Interviewer: The target is a DUF3558 domain-containing protein from Skermania sp. ID1734: MRRRLAVLSLAGVAAAISGCTGTSETGDVASGLAATSKPTTSLEAPAQNPPVSGPRMTFDPCLDVTNGFLQQAGLSEAKIKRWDFIGEPTSMLGCDYTTAEKTIMIRTGNDTYENQLVTDGALRHVKNTDLIKINGREGFIGPNRLGDEDCTAFLRTDYGYVVVNGGYRLSTNEVQRRGLDVCGEILRISTLIEPLLPR

The starting design is an 83-residue minibinder: MRFEYELYDVEVEPEPGNEEARRKFQKLKKVVAEAYGGEVPDEVTDEAMEAFLAENPAAARALFFFLLETHEQYGFRLRIRKR

Predicted starting complex, target first:
């Protein structure tokens, strides 16, 4: 990228906390105060060096997807919202893609894949025996317990996992009439994102 | 509704005025109770779920990660504060 970015190296910290100093980069100030997790509205990823417990998450669901992926997934015109949790004992980076017809939420986390299979599977009425391979990558998929119109896939990574979760923003009648299959859509999107994931 | 997980106080509620979120939030409480062996009355109050989660750390953990992954989908407001 541009060389000027090296200027930011240390910095960066400069305007740290003076708080609401009129800089349009006020987000930097807020993050200094938030040892606690807060949703963010910017696409910039949180720092992982000092505050992350566990392995670094080397995939960012907002920054590391490609325009090709977004187009093939039907997300090119999505409203994008980042939501991250940096904490203990694990962390999660998230990016929500909302279109008129569907919301797709992509998360990545550094808890173990096995813990997610046990923990999250219990709340989703998924058959944990519905293990799948997506381009050779281990994962599982199933509908969410809170609604038949939602589905979630988990994909293993070397630091933990990636989640592709989502559903249609259409009425049940419209989903039925159009023959839409939410888990088929989540599987399709998971297949599209899998090549972008680290090992 | 409020519960604790590890170092965090967690507050979650359906968006005010969102009837679908409120209905799904009631269902979420029942799903958690079912999955972790709690009592499952026709209506699980926030107070009952709070007490259940305080006694069942595995349930609190599962709910915590579920909310991190899905709260926007269901119109839940989620706040997390380090204790």
């Amino acid at each position: 990228m541009r060389r000027r970015l090296a200027v930011l190296s240390l910095a960066g910290v400069a305007a740290a906390i003076s708080g609401c100093t009129g800089t349009s980069e006020t987000g930097d100030v807020a993050s200094g105060l938030a040892a606690t997790s807060k949703p963010t509205t910017s696409l910039e990823a949180p720092a992982q060096n000092p505050p992350v417990s566990g392995p670094r998450m080397t995939f960012d669901p907002c920054l590391d997807v490609t325009n090709g992926f977004l187009q093939q997934a039907g997300l090119s015109e999505a409203k994008i919202k980042r939501w991250d949790f940096i904490g203990e004992p694990t962390s999660m980076l998230g990016c929500d893609y909302t279109t008129a017809e569907k919301t797709i939420m992509i998360r990545t986390g550094n808890d173990t894949y096995e813990n997610q299979l046990v923990t999250d599977g219990a709340l989703r009425h998924v058959k944990n025996t519905d293990l799948i391979k997506i381009n050779g990558r281990e994962g599982f998929i199933g509908p969410n317990r809170l609604g038949d119109e939602d589905c979630t896939a988990f994909l293993r990574t070397d630091y933990g996992y990636v989640v592709v979760n989502g559903g249609y923003r259409l009425s049940t009648n419209e989903v039925q009439r159009r023959g839409l299959d939410v888990c088929g859509e989540i599987l399709r999107i998971s297949t599209l994102i899998e090549p972008l994931l680290p090992r | 509704m409020r519960f604790e997980y590890e170092l965090y106080d967690v507050e979650v509620e359906p968006e005010p005025g969102n009837e679908e979120a409120r209905r799904k939030f009631q269902k979420l409480k029942k799903v958690v109770a079912e999955a972790y062996g709690g009592e499952v009355p026709d209506e699980v109050t926030d107070e009952a779920m709070e007490a259940f989660l305080a006694e069942n750390p595995a349930a609190a953990r599962a709910l915590f990660f579920f909310l991190l992954e899905t709260h926007e989908q269901y119109g839940f407001r989620l706040r997390i504060r380090k204790r």

Where does it sit?

Designer: Its third helix lies across the target's strands, meeting Trp83, Phe85 and Met92. Its first helix reaches target Leu123 and Leu146, while binder residues 6 to 8 meet the target loop carrying Glu88. All structures and binding outcomes here are predictions, with no experimental measurements behind them.

Interviewer: Does R2K hurt binding?

Designer: No, it's predicted to be essentially neutral. Neither arginine nor lysine makes a lasting target contact from this spot in the binder's first strand. The starting design remains our reference, the best so far.

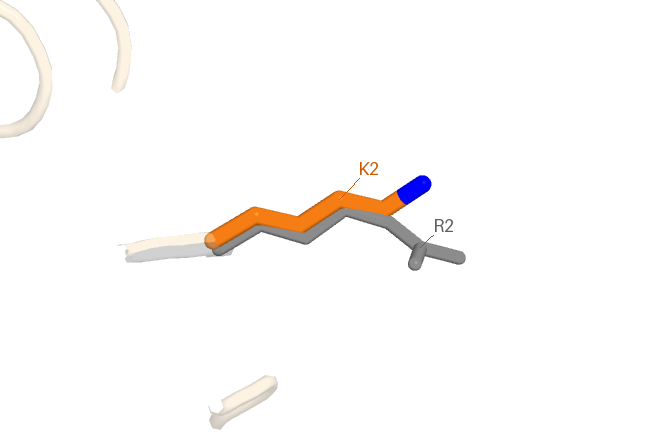
R2K is shown with the old side chain gray and the new one orange; target residues, blue in close-ups, are too distant to appear. Throughout, dashed lines are the polar contacts of just the one model drawn; the description keeps to bonds found in a majority of the models.

Interviewer: Gain, loss or no change from L7A?

Designer: No real change in predicted binding. Leu7, in a binder loop, rests against target Glu88. Alanine gives up that contact, which suggests it contributes little.

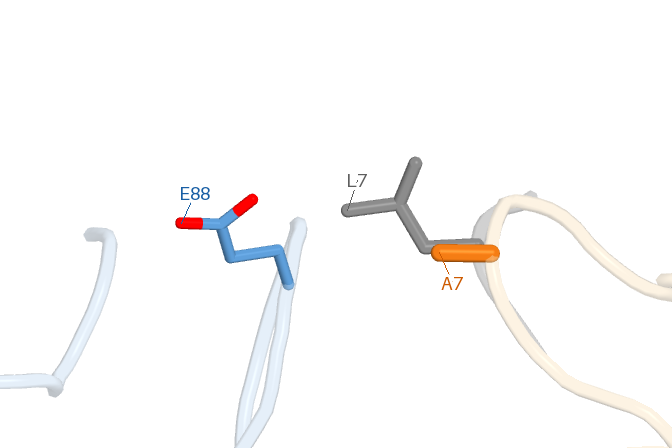
L7A is shown beside target Glu88.

Interviewer: Does Y74R raise, lower or preserve binding?

Designer: It lowers predicted binding. Tyr74, on the binder's third helix, hydrogen-bonds to target Asn144 and Asp150 and leans on Leu146. Arginine keeps those partners, now forming a salt bridge with Asp150, but the binder shifts. Its Val31 leaves target Leu123, its Phe66 leaves Arg124, and its Glu20 approaches the similarly charged Glu149. Accommodating arginine's broad, branched tip may cost more than the salt bridge returns. We keep tyrosine.

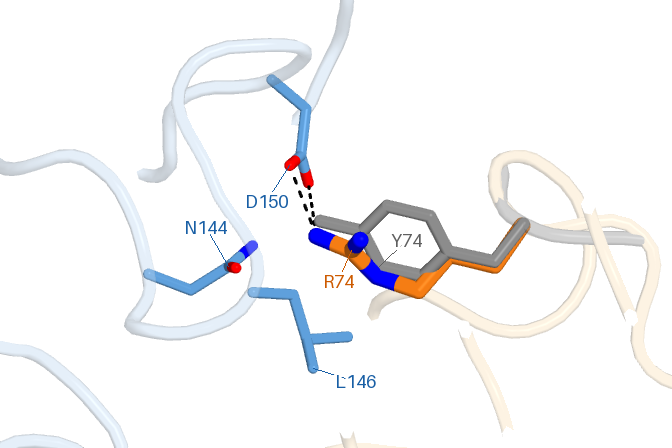
Y74R is shown with target Asn144, Leu146 and Asp150, the old binder overlaid on the new pose.

Interviewer: True or false: R81A changes binding very little.

Designer: True, as modelled. Arg81, in the binder's third strand, only grazes target Thr36, and alanine has no stable partner, so there seems little to lose.

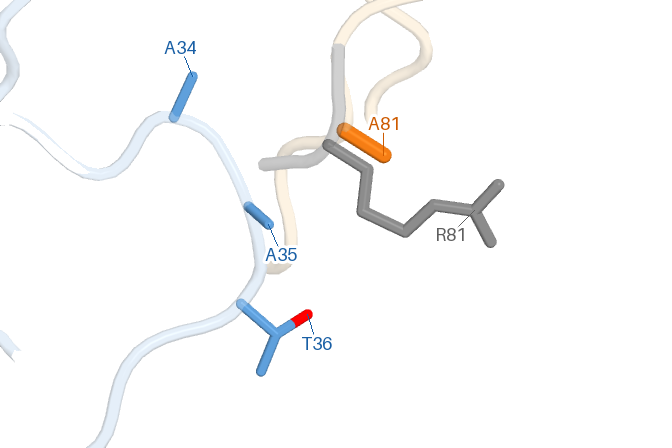
R81A is shown near target Ala34, Ala35 and Thr36.

Interviewer: Does A62G reduce binding?

Designer: No, predicted binding holds. Ala62, on the binder's third helix, sits against target Leu123, whereas glycine only brushes Thr119, Asp120 and Leu123. Binder Tyr36 picks up contacts with target Thr119 and Leu123, perhaps compensating. The reference is unchanged.

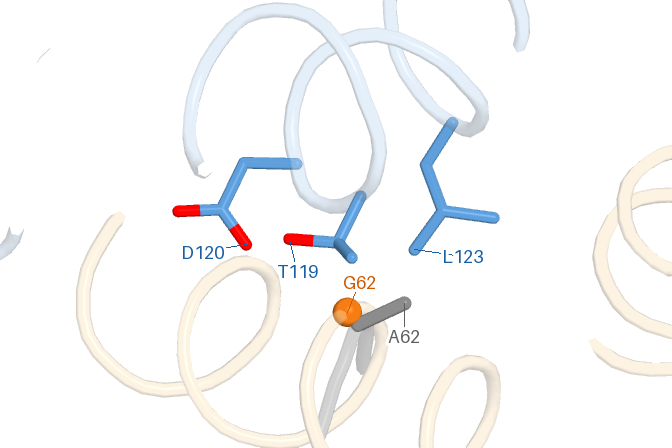
A62G is shown with target Thr119, Asp120 and Leu123.

Interviewer: Does the Q73F mutant bind more tightly than the reference?

Designer: Yes, it's predicted to bind more tightly. Gln73, on the binder's third helix, touches target Met105 and hydrogen-bonds to Asp150. Phenylalanine instead lies against target Glu149, Asp150, Gly166 and Gly167. Glycines leave the backbone exposed, and a flat ring plausibly covers that surface better than a flexible amide. Contacts also rearrange elsewhere, including a new salt bridge from binder Lys24 to target Glu149. This mutant becomes the reference.

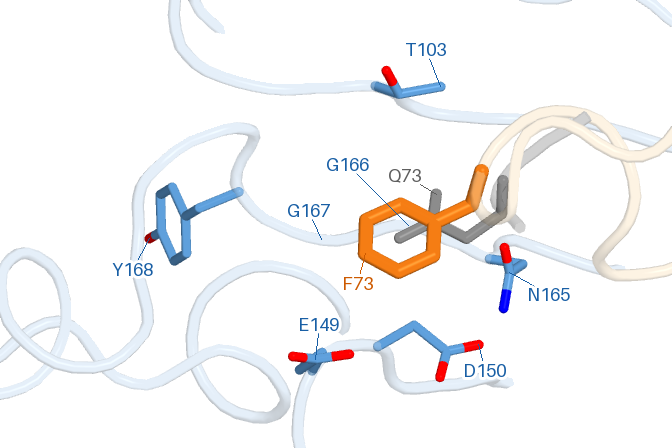
Q73F is shown with target residues including Glu149, Asp150, Gly166 and Gly167.

Interviewer: Before I add Y8R to that, tell me: does it hurt binding?

Designer: No, the prediction is essentially neutral. Tyr8, in the binder's second strand, contacts target Phe85, Gly87, Glu88 and Pro89, and hydrogen-bonds to the Glu88 backbone. Arginine retains only Phe85. The contacts don't explain why that loss is tolerated. Tyrosine stays.

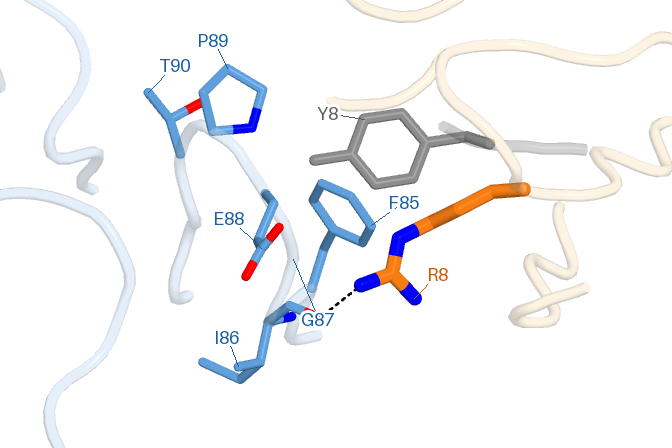
Y8R is shown along the target stretch from Phe85 to Thr90.

Interviewer: Is K82R a gain, a loss or no change?

Designer: No appreciable change is predicted. Lysine and arginine both form a salt bridge from the binder's third strand to target Glu88, so they appear interchangeable here.

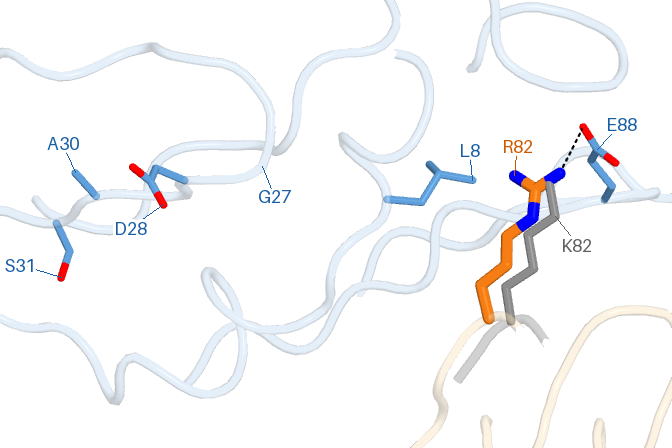
K82R is shown with target residues including Asp28 and Glu88.

Interviewer: Tell me whether E69Q raises, lowers or preserves binding.

Designer: It preserves computed binding. Glu69, on the binder's third helix, forms a salt bridge with target Arg124 and touches Phe154. Glutamine keeps Phe154 and trades the bridge for a hydrogen bond to target Gln116. The negative charge seems dispensable, but the substitution isn't carried forward.

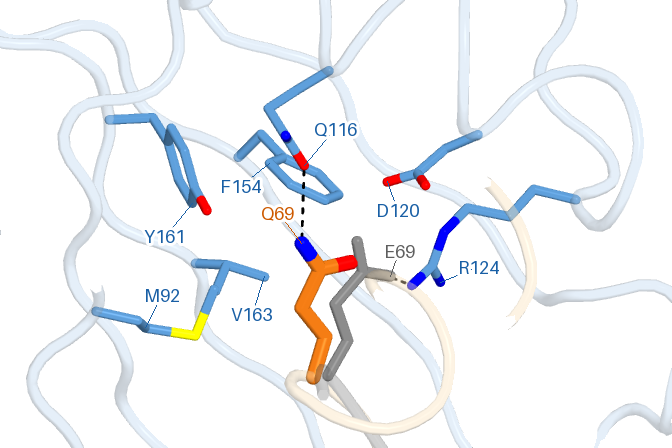
E69Q is shown with target residues including Gln116, Arg124 and Phe154.

Interviewer: True or false: R81T leaves binding close to the reference.

Designer: True, by prediction. In this background, neither arginine nor threonine holds a target contact from that position in the binder's third strand.

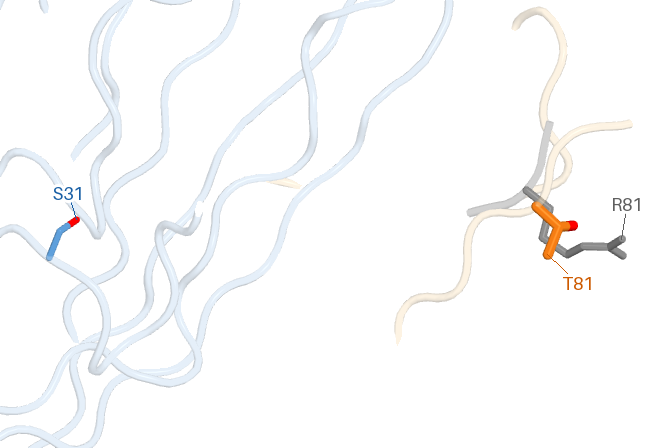
R81T is shown near target Ser31.

Interviewer: Does R79Y weaken binding?

Designer: No, binding is expected to hold. Arg79, on the same binder strand, skims target Thr36 and Ser37, and tyrosine only skims Ser37. The ring apparently finds little surface to cover.

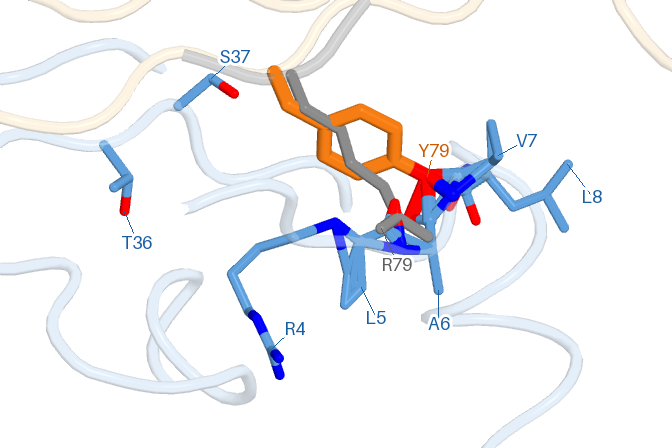
R79Y is shown with target residues including Thr36 and Ser37.

Interviewer: Is the L7H mutant a tighter binder than the reference?

Designer: No, modelled binding is essentially unchanged. In the reference, this binder loop leucine makes only glancing contact with target Glu88, and histidine does likewise. Q73F is still the only substitution retained.

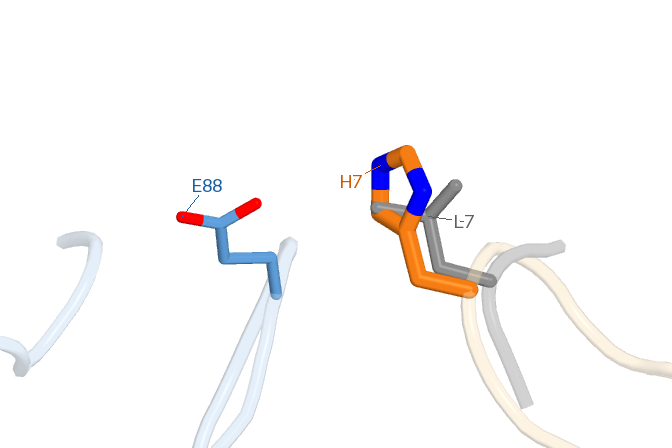
L7H is shown beside target Glu88.

Interviewer: Would Y74K hurt binding?

Designer: No, it's predicted to be about neutral. Binder Tyr74 lies against target Leu146 and Asp150, hydrogen-bonding to the latter. Lysine keeps Leu146, hydrogen-bonds to target Asn144 and forms a salt bridge with Asp150, while binder Lys24 loses its bridge to Glu149. Positive charge alone therefore seems unlikely to explain arginine's poorer result; the slimmer lysine may simply fit more easily. The reference keeps tyrosine.

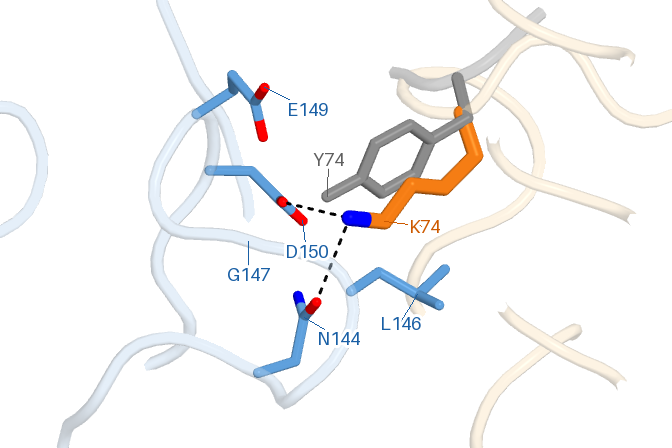
Y74K is shown with target residues including Asn144, Leu146 and Asp150.

Interviewer: Gain, loss or no change from E69H?

Designer: A predicted gain. Histidine gives up binder Glu69's salt bridge to target Arg124 but keeps Phe154. It also nestles against target Met92, Tyr161 and Val163, and hydrogen-bonds to Tyr161. Next door, binder Thr70 gains contact with target Asn165.

Glutamine also removes the charge, without benefit, so the likely advantage is the ring, which can fill a largely hydrophobic pocket while offering a polar nitrogen to the tyrosine. E69H joins Q73F in the reference.

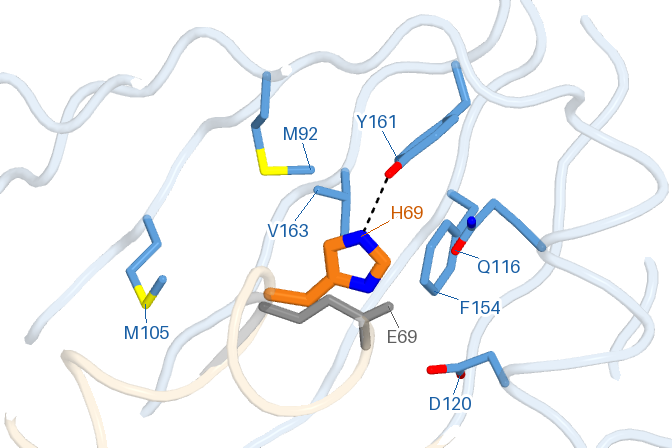
E69H is shown with target residues including Met92, Phe154, Tyr161 and Val163.

Interviewer: Does T70N raise, lower or preserve binding?

Designer: It preserves predicted binding. Thr70, on the binder's third helix, rests against target Asn165, while asparagine hydrogen-bonds to both Asn144 and Asn165. Binder His69 gains target Arg107, but it and Leu68 lose Met92, and binder Phe73 loses Glu149. These changes may cancel out, and threonine stays.

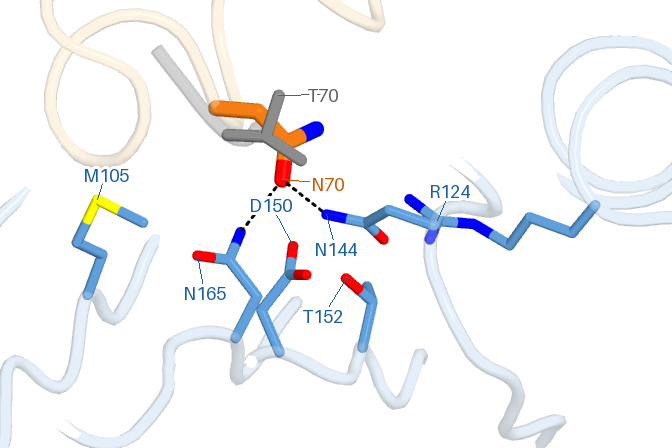
T70N is shown with target residues including Asn144 and Asn165.

Interviewer: Which design is best overall?

Designer: Q73F+E69H, which is predicted to bind far better than the start, with a confidently modelled interface: MRFEYELYDVEVEPEPGNEEARRKFQKLKKVVAEAYGGEVPDEVTDEAMEAFLAENPAAARALFFFLLHTHEFYGFRLRIRKR

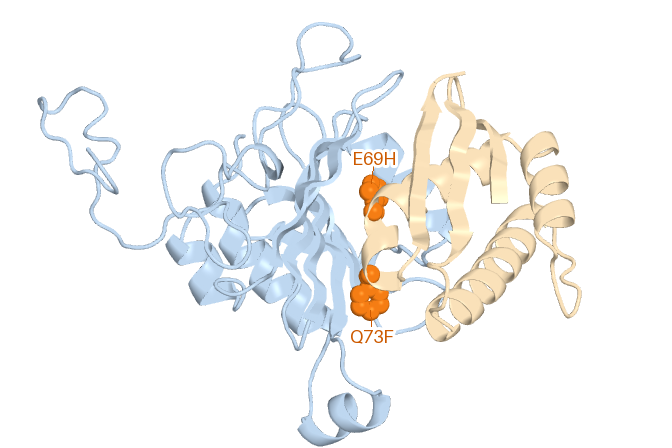
The final complex is shown with the target pale blue, the binder pale orange, and the substituted side chains His69 and Phe73 as orange spheres.

Interviewer: What does this target want from a binder?

Designer: The predictions favor rings at two positions on the binder's third helix. At 69, they favor histidine, which can hydrogen-bond within the pocket formed by target Met92, Phe154, Tyr161 and Val163. At 73, they favor phenylalanine over target Gly166 and Gly167.

Around these, binder Phe64, Leu68 and His71 cover the target's Trp83 and Phe85 patch, binder Phe66 meets Leu123 and Leu146, and binder Arg61 and Glu72 pair with target Asp111 and Lys81. None of those binder positions is varied, so the case for keeping them rests on modelled contacts alone.

Position 74 accepts tyrosine or lysine facing target Asn144, Leu146 and Asp150, but the predictions argue against arginine there. They show little return from the substitutions at binder positions 2, 7, 8, 62, 79, 81 and 82, or from extra hydrogen bonds at 70. What they favor most is a close fit between the third helix and the target's strands.